The binder in this design run covers a helical surface of a rubrerythrin diiron-binding domain-containing protein from Bacillaceae. One end of that surface is rich in aromatic and aliphatic side chains, while the other is more polar, with glutamines and charged residues. Every effect on binding described here, like every structure, comes from computer prediction and has not been measured in a laboratory.

The target sequence: MYYYYSRNQQQAVDELIKQMKGAIDGEYSAVKCYEKLARMAPNDQERERILEIRNDEIKHFTELVKLYSGIFGRDPKPELIEECPDEYELGLEAAIIDEQNTVDKYLTIADHAANTAVKQFFTRAAKDEQNHAVWFLYLWIKNK

The starting design, a 75-residue minibinder: MSKKVLSLVKEIMNAKDEEELEAAAKKVAEALKNMSKEEIFDILFLQMAMAQVEDEIKKSKKLTQIVVKHVRENQ

Predicted structure:
């Protein structure tokens, strides 16, 4: 059920819906892309690292869906919003970029969030995404 | 790990404002020109360790971007 607010409050709610839906789609897409990337890894050590990162994205997705549904009273419908590269090095480079862009998006959401649970989730998730970016950078350099 | 790598990463992480951060970034970018892969890996692992102790996500992002730019320019 939707709360009724002033015009400014309604604009803030609509923006948060859009931001959280975009984050859900991004996490959903990342799970799929990192599964594909892991299948292309040249050894078990690199595959395991990528799957650990993918597992973090599953946790982000799951928690974010629960937050979204709890706040807005409706389940989101996750959508794939990107195609994953078919080559390992290109996939690693794309992952660095996607993770760094996600850090910016998540910090912006956290900075403006009034809801404490939303602020805490996006702050913690931004830390995870930056850590992922550094791991993908390591793998990218290692495979050059 | 060299004292130089440690000093450079600490300058990034301990920068108090944007001016100090940009000065530290320039030092890192210049130093990268003469670093081995192993020294670059030392940078990455050190920034991960320092980021977990300190809430400096944006500084870690900046350092990551400097390294990415270096790798692209030296392919």
């Amino acid at each position: 059920m939707y709360y009724y607010y002033s015009r400014n409050q309604q604009q803030a709610v609509d923006e948060l819906i859009k931001q959280m839906k975009g984050a859900i789609d991004g996490e959903y897409s990342a799970v799929k892309c990192y599964e594909k990337l892991a299948r292309m890894a040249p050894n078990d050590q690199e595959r395991e690292r990528i799957l650990e990162i993918r597992n973090d994205e599953i946790k982000h997705f799951t928690e974010l869906v629960k937050l979204y549904s709890g706040i807005f009273g409706r389940d989101p419908k996750p959508e794939l919003i990107e195609e994953c590269p078919d080559e390992y090095e290109l996939g690693l480079e794309a992952a660095i970029i996607d993770e760094q862009n996600t850090v910016d998006k998540y910090l912006t959401i956290a900075d403006h969030a009034a809801n404490t649970a939303v602020k805490q989730f996006f702050t913690r998730a931004a830390k995870d995404e930056q850590n992922h970016a550094v791991w993908f950078l390591y793998l990218w350099i290692k495979n050059k | 790990m060299s004292k130089k790598v440690l000093s450079l990463v600490k300058e990034i992480m301990n920068a108090k404002d944007e001016e100090e951060l940009e000065a530290a970034a320039k030092k890192v970018a210049e130093a990268l020109k003469n670093m081995s892969k192993e020294e670059i890996f030392d940078i990455l692992f050190l920034q991960m360790a320092m980021a977990q102790v300190e809430d400096e996500i944006k500084k870690s992002k900046k350092l990551t971007q400097i390294v990415v730019k270096h790798v692209r320019e030296n392919q």

Residues numbered up to 75 belong to the binder, and all higher numbers to the target. The binder's third helix lays Phe41, Leu44, Phe45 and Met48 across the target's Val134, Trp135, Leu137, Tyr138 and Ile141. Its fourth helix runs from the target's Leu107 and Lys127, past Gln100 and Gln130, to Trp140 and Lys144. Each trial mutates the template, meaning the best design so far, and is compared with it.

## Trial 1: F41H and R72E

With F41H and R72E, predicted affinity is lower. Phe41, on the third helix, rests against the target's Tyr138, Ile141 and Lys142. Histidine keeps these neighbours and adds a hydrogen bond to the Tyr138 backbone, but it is smaller and more polar. On the fourth helix, Glu72 turns a salt bridge with the target's Glu93 into a meeting of negative charges. Either change could be responsible, and neither is kept.

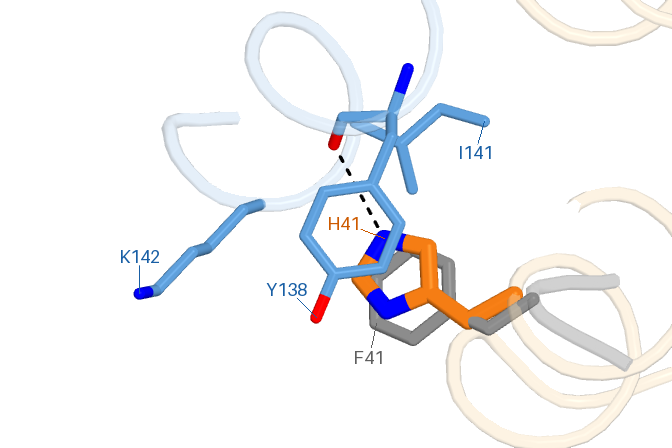
F41H beside Tyr138, Ile141 and Lys142, with the old side chain in gray, the new one in orange and the target's residues in blue. Each close-up shows one of several predicted models, with close polar atoms joined by dashes; a bond that most other predictions lack is treated as absent in the text.

## Trial 2: F41I and M48K

The pair F41I and M48K comes out behind in the prediction. Ile41 still meets Tyr138 and Ile141 but no longer reaches Lys142. Lys48 lies along Val134 and Trp135, as the methionine does, and gains a hydrogen bond to Asn131. That bond may be poor compensation for a charge beside nonpolar surface and a lost ring at 41. The template stays.

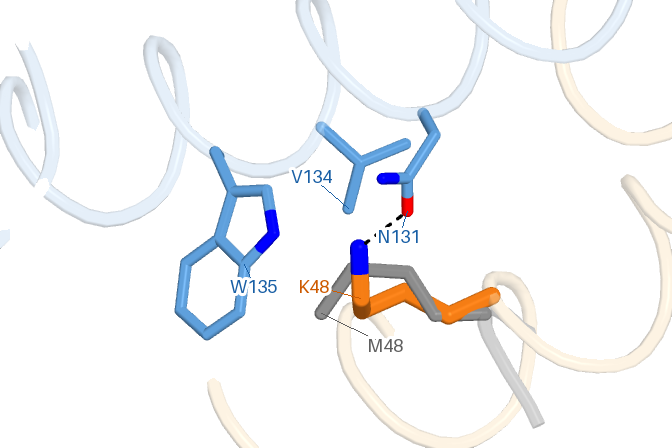
M48K with the target's Asn131, Val134 and Trp135.

## Trial 3: F45W and D55Q

F45W and D55Q leave predicted affinity about the same. Trp45 sits against Trp135 and Tyr138 just as Phe45 does, so the larger ring finds no new partner. Asp55, on the fourth helix, only grazes Lys127, and glutamine there has no lasting contact. Position 45 seems to accept either aromatic residue, but the template is unchanged.

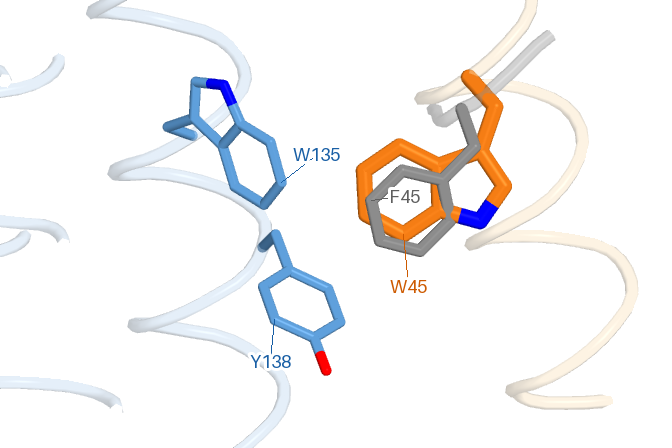
F45W with the target's Trp135 and Tyr138.

## Trial 4: K27R and R72A

For K27R with R72A, the predicted effect is positive. Position 27, on the second helix, stays clear of the target with either side chain. Ala72 gives up the salt bridge to Glu93 and just brushes Trp140, while the binder's Lys37 loses a hydrogen bond to the Lys144 backbone. The contacts do not explain the gain, though they suggest the salt bridge is dispensable. Both mutations enter the template.

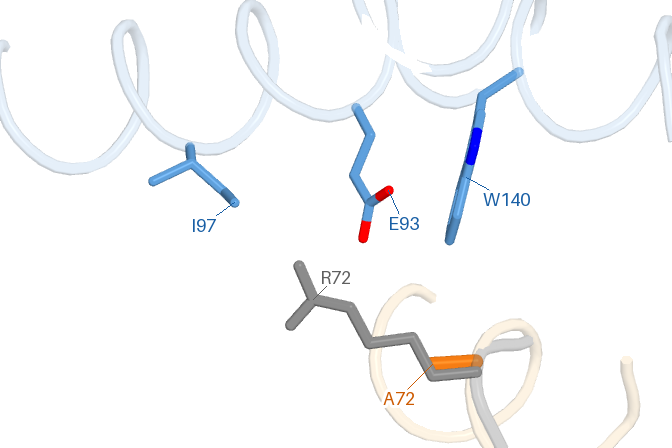
R72A with the target's Glu93, Ile97 and Trp140.

## Trial 5: M48Y and A72G

Combining M48Y and A72G makes predicted affinity much lower. Tyr48 touches Asn131 and Trp135 but lets go of Val134, as does the binder's Leu44. A rigid ring may fit badly where flexible methionine can follow the surface. Gly72 skims Trp140 as alanine does, although glycine generally weakens a helix. Both are dropped.

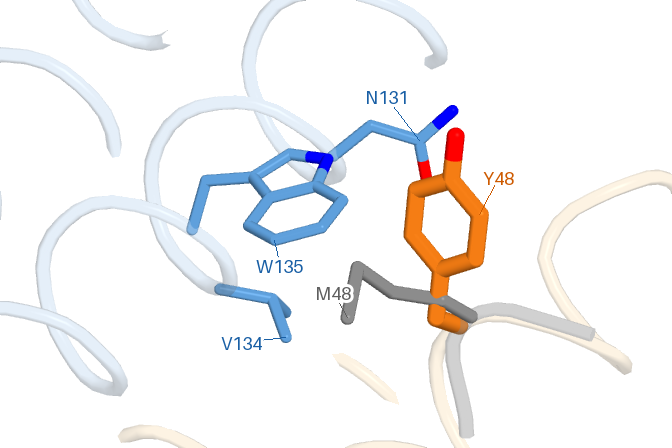
M48Y with the target's Asn131, Val134 and Trp135.

## Trial 6: F41Y and M48Y

F41Y together with M48Y falls far behind in the prediction. Tyr41 holds Tyr138 and Ile141 but loses Lys142, and its hydroxyl gains no hydrogen bond to the target. Tyr48 again trades Val134 for Asn131, and again Leu44 comes off Val134. The repetition casts suspicion on tyrosine at 48, though it is never tested alone. The template stands.

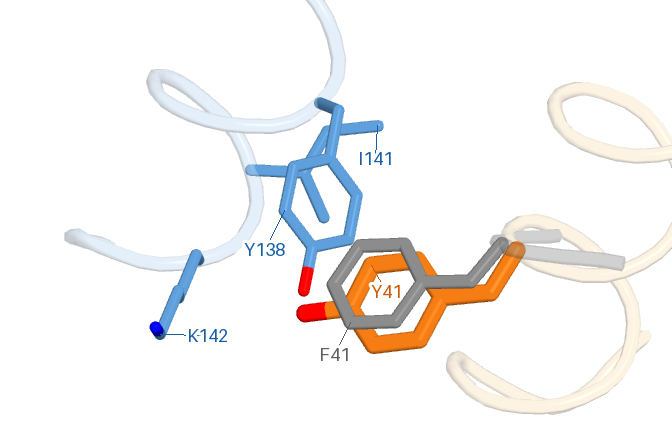
F41Y with the target's Tyr138, Ile141 and Lys142.

## Trial 7: K61Q and V71I

Predicted affinity is higher with K61Q and V71I, both on the fourth helix. Lys61 lies against Gln100 and Val103 and forms a salt bridge with Asp104. Gln61 keeps Val103 and hydrogen-bonds to both Asp104 and the Gln100 backbone, so a neutral amide appears to suit this polar spot. Ile71 meets Trp140, Ile141 and Lys144 as valine does, perhaps more snugly with its extra carbon. The pair shares the credit and is carried forward.

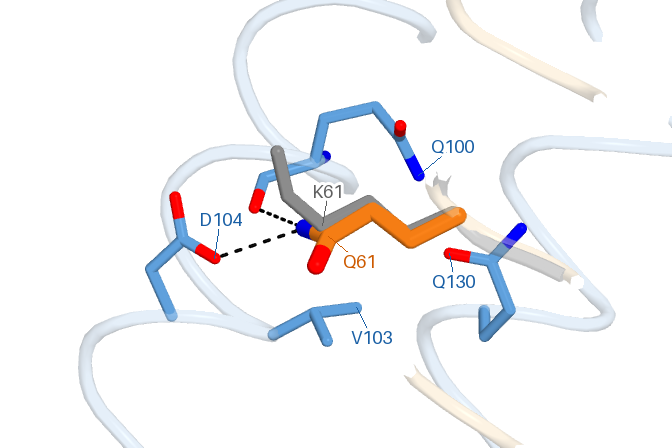
K61Q with the target's Gln100, Val103, Asp104 and Gln130.

## Trial 8: F45V and I71K

The predicted effect of F45V and I71K is strongly negative. Valine at 45 has no stable contact, leaving behind Trp135 and Tyr138, which phenylalanine and tryptophan both reach. Lys71 hydrogen-bonds to the Trp140 backbone and still touches Trp140 and Ile141, but loses Lys144. The binder's Lys37 also stops leaning on Ile141. Lost nonpolar contact is the likely cost, and the template is retained.

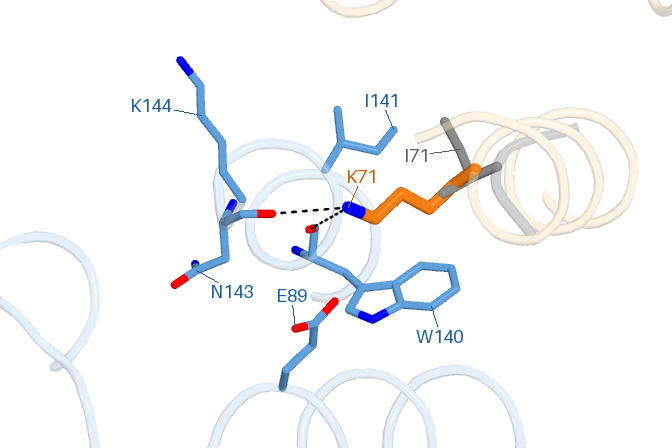
I71K with the target's Trp140, Ile141 and Lys144.

## Trial 9: K37E and F41M

K37E and F41M give a lower predicted affinity. In the template, Lys37 on the third helix hydrogen-bonds to the backbone of Ile141 and Lys144, near the end of the target chain. Glutamate cannot donate such bonds and only grazes Tyr138 and Lys142. Met41 keeps Tyr138 but exchanges Ile141 and Lys142 for Trp135, while Phe45 loses its aromatic partners. The helix seems to settle differently, and neither mutation is adopted.

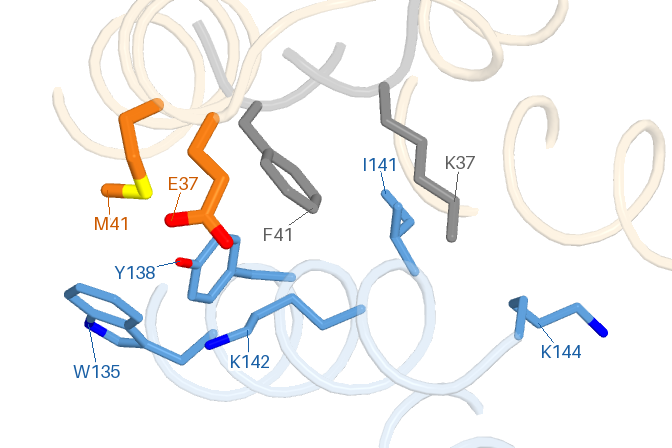
F41M and K37E with the target's Trp135, Tyr138, Ile141, Lys142 and Lys144.

## Trial 10: L44K and A72I

With L44K and A72I, the design comes out far behind in the prediction. Leu44 nestles among Val134, Leu137 and Tyr138, whereas lysine leaves Leu137 for Trp135. Phe45 loses Trp135 and Tyr138, and the binder's Val68 loses Leu137. Ile72 makes fuller contact with Trp140 and the binder's Gln47 gains a hydrogen bond to Tyr138, but a charge in the middle of the nonpolar patch plausibly outweighs both. The template does not change.

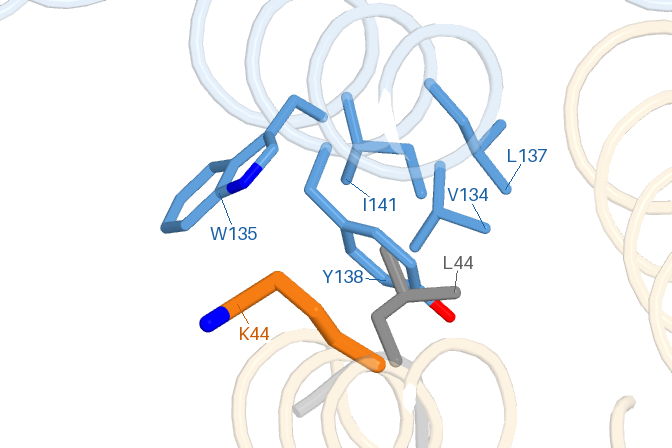
L44K with the target's Val134, Trp135, Leu137 and Tyr138.

## Trial 11: K37E and S60K

Predicted affinity is much lower for K37E with S60K. Glu37 touches Ile141 but again lacks the lysine's backbone hydrogen bonds. Ser60, on the fourth helix, hydrogen-bonds to Gln130, while lysine merely lies against it. The nearby Ile57 loses Ala126 and Gln130, perhaps because the longer side chain crowds it. Hydrogen bonds thus vanish at both ends of the interface, and the pair is discarded.

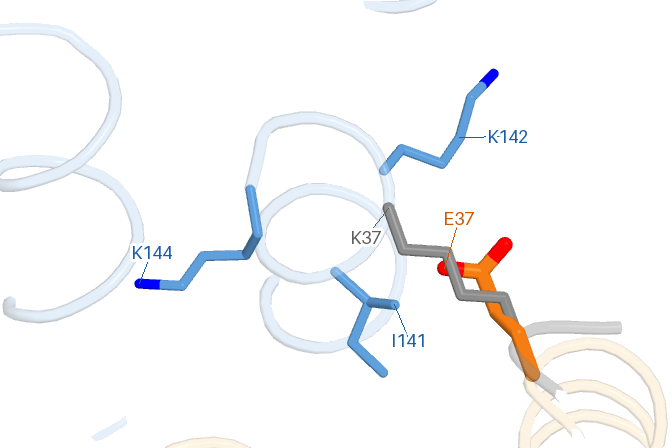
K37E with the target's Ile141, Lys142 and Lys144.

## Trial 12: F41A and F45E

F41A and F45E have a large negative predicted effect. Ala41 reaches only Tyr138, giving up Ile141 and Lys142. Glu45 touches and hydrogen-bonds to Tyr138 but loses Trp135. With both rings gone, much of the target's aromatic patch is presumably left uncovered, and a new polar bond does not make up for it. The template keeps its phenylalanines.

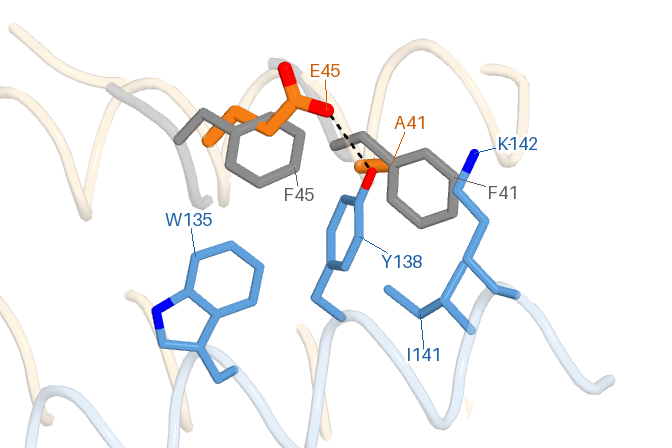
F41A and F45E with the target's Trp135, Tyr138, Ile141 and Lys142.

## Trial 13: L44H and V67T

The prediction puts L44H with V67T far behind the template. His44 retains Leu137 but loses Val134 and Tyr138. Thr67, on the fourth helix, touches Leu137 as valine does, while Val68 slips off it. Both mutations bring polar atoms up to a leucine that cannot hydrogen-bond with them, which may explain the drop. Neither is kept.

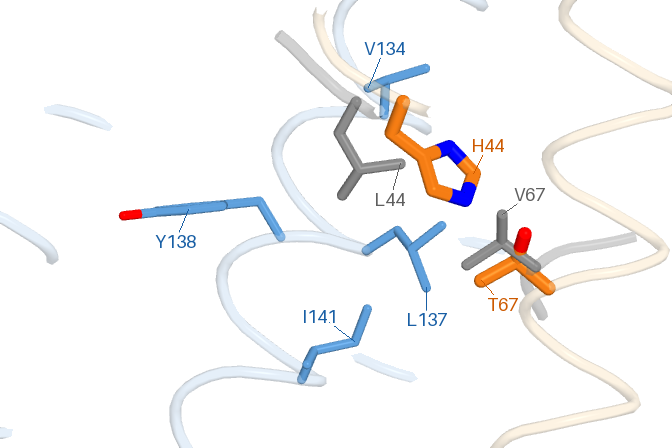
L44H and V67T with the target's Val134, Leu137, Tyr138 and Ile141.

## Trial 14: L44I and I71M

For L44I and I71M, predicted affinity is lower. Ile44 keeps Leu137 and Tyr138 but loses Val134, and Met71 has the same partners as isoleucine. Elsewhere, Phe45 parts from Trp135 and Val68 from Leu137. Both substitutions are nonpolar, so shape appears to matter as well as greasiness, possibly because isoleucine branches closer to the backbone than leucine. The template remains.

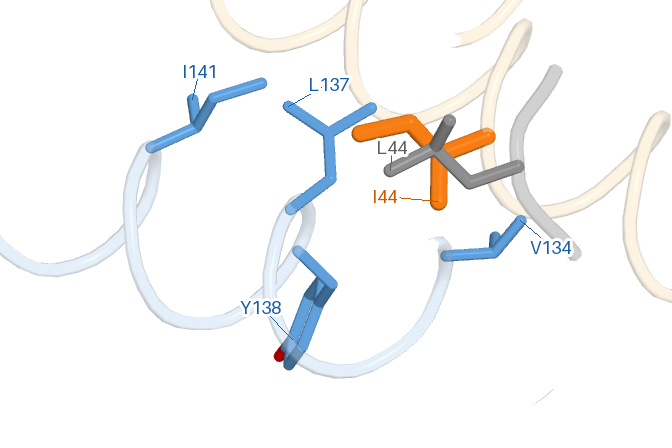
L44I with the target's Val134, Leu137, Tyr138 and Ile141.

## Trial 15: I57T and A72Q

I57T and A72Q come out about level with the template in the prediction. Ile57, early in the fourth helix, touches Leu107, Ala126, Lys127 and Gln130, while threonine keeps only Gln130. Gln72 lightly brushes Glu93 and Trp140. The contacts shed at 57 may be worth little, unless the two mutations offset each other. Neither is carried forward.

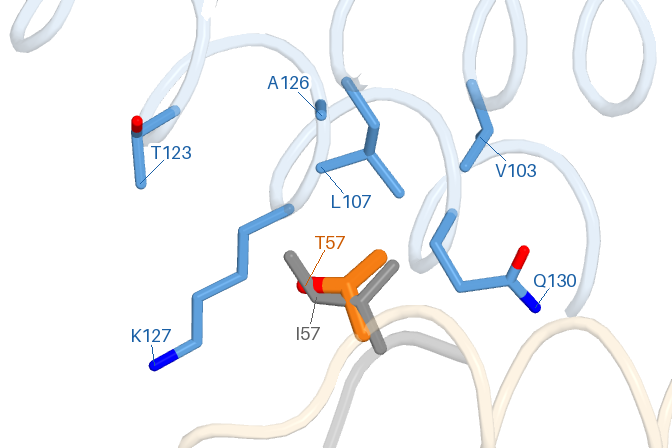
I57T with the target's Leu107, Ala126, Lys127 and Gln130.

## Trial 16: I40V and I57M

The predicted effect of I40V and I57M is negative. Position 40, on the third helix, only skims Ile141 with either side chain, and Met57 keeps all the partners of isoleucine. The binder's Glu54 now sits near the target's Asp111, which could add repulsion, but the contacts offer no clear explanation. The template stays as it is.

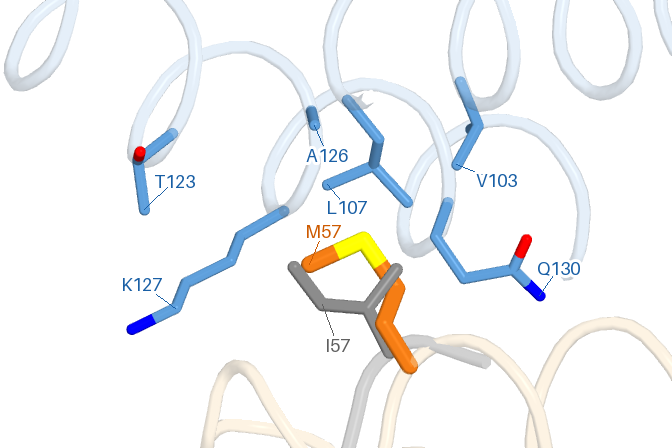
I57M with the target's Leu107, Ala126, Lys127 and Gln130.

## Trial 17: A49E and T64V

A49E with T64V comes out ahead in the prediction. Position 49, on the third helix, has no lasting target contact before or after. On the fourth helix, Val64 gives up threonine's hydrogen bond to Gln130, keeps Gln100 and adds Leu137. Replacing a hydroxyl with a methyl plausibly extends the nonpolar cover around that leucine.

The surroundings shift too: Phe45 gains Val134, and Met48 gains Asn131 and a hydrogen bond from its backbone to Lys127. Leu44 loses Val134 and Tyr138, and Ile57 loses Leu107. The two mutations cannot be separated, and both join the template.

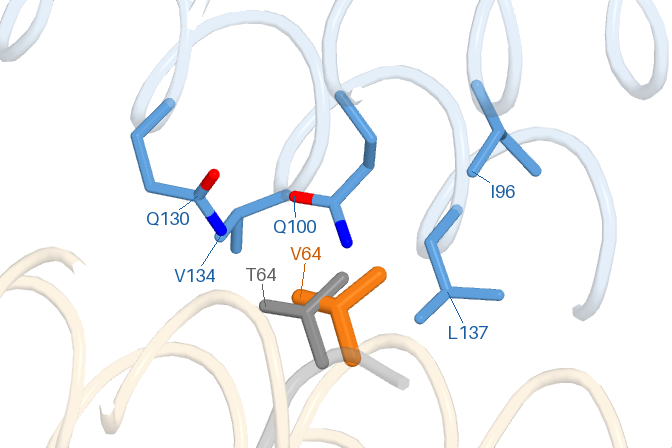
T64V with the target's Gln100, Gln130, Val134 and Leu137.

## Trial 18: S60G and V67R

With S60G and V67R, predicted affinity is much lower. The model cannot place this variant on the target with confidence, so its contacts are unknown. Judging from the template, glycine would remove the serine hydroxyl beside Gln130, and arginine would put a long, charged side chain where Val67 meets Leu137. Neither mutation is taken up.

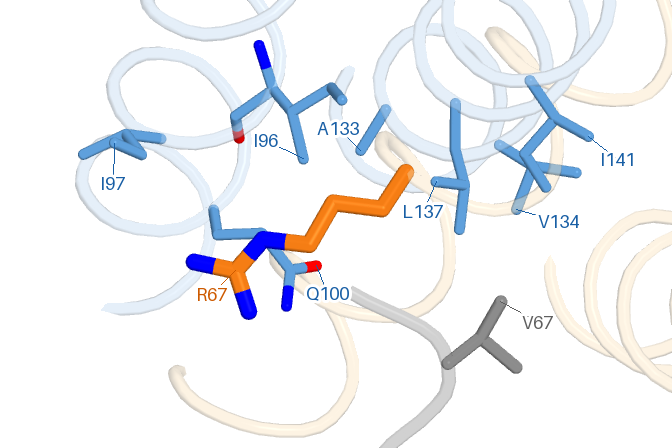
V67R near the target's Gln100, Val134 and Leu137, with the variant laid onto the template's pose.

## The resulting design

The best design overall is the one from trial 17, carrying K27R, A49E, K61Q, T64V, V71I and R72A. Its predicted affinity is much higher than that of the starting design, and its interface is modelled with confidence.

Its sequence: MSKKVLSLVKEIMNAKDEEELEAAAKRVAEALKNMSKEEIFDILFLQMEMAQVEDEIKKSQKLVQIVVKHIAENQ

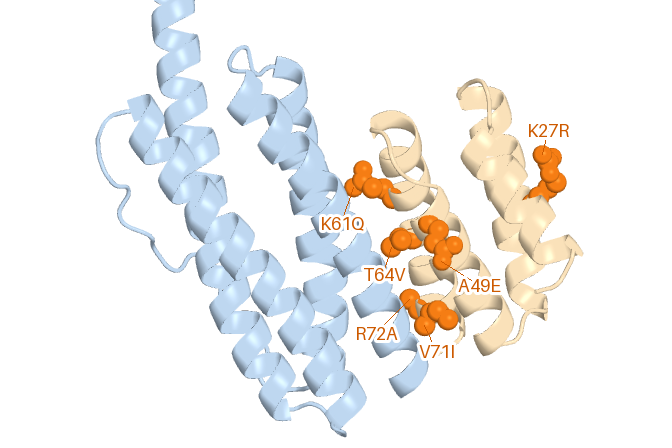
The whole final complex, with the target in pale blue, the binder in pale orange and the side chains that differ from the start as orange spheres.

## What this target wants from a binder

Because the mutations come in pairs, preferences at single positions are inferences. Above all, the predictions favor close-fitting nonpolar cover from the target's Val134 to Ile141. On the binder's third helix, that means phenylalanine at 41, leucine at 44, an aromatic ring at 45 and methionine at 48. On the fourth, it means valines at 64, 67 and 68 around Leu137, and isoleucine at 71 against Trp140 and Ile141.

Around this core, the predictions favor well-placed hydrogen bonds: Lys37 to the backbone at the target's chain end, Ser60 to Gln130, and Gln61 to Gln100 and Asp104. Salt bridges to Glu93 and Asp104 appear unnecessary. Position 72 does well with alanine, and 57 seems to tolerate the smaller threonine.

The predictions disfavor charged or polar side chains at 44 and 67, lysine at 48 or 71, tyrosine at 48, glutamate at 37, replacing Ser60, and removing the rings at 41 and 45. In these models, a new hydrogen bond does not repay a disturbed fit on the nonpolar patch.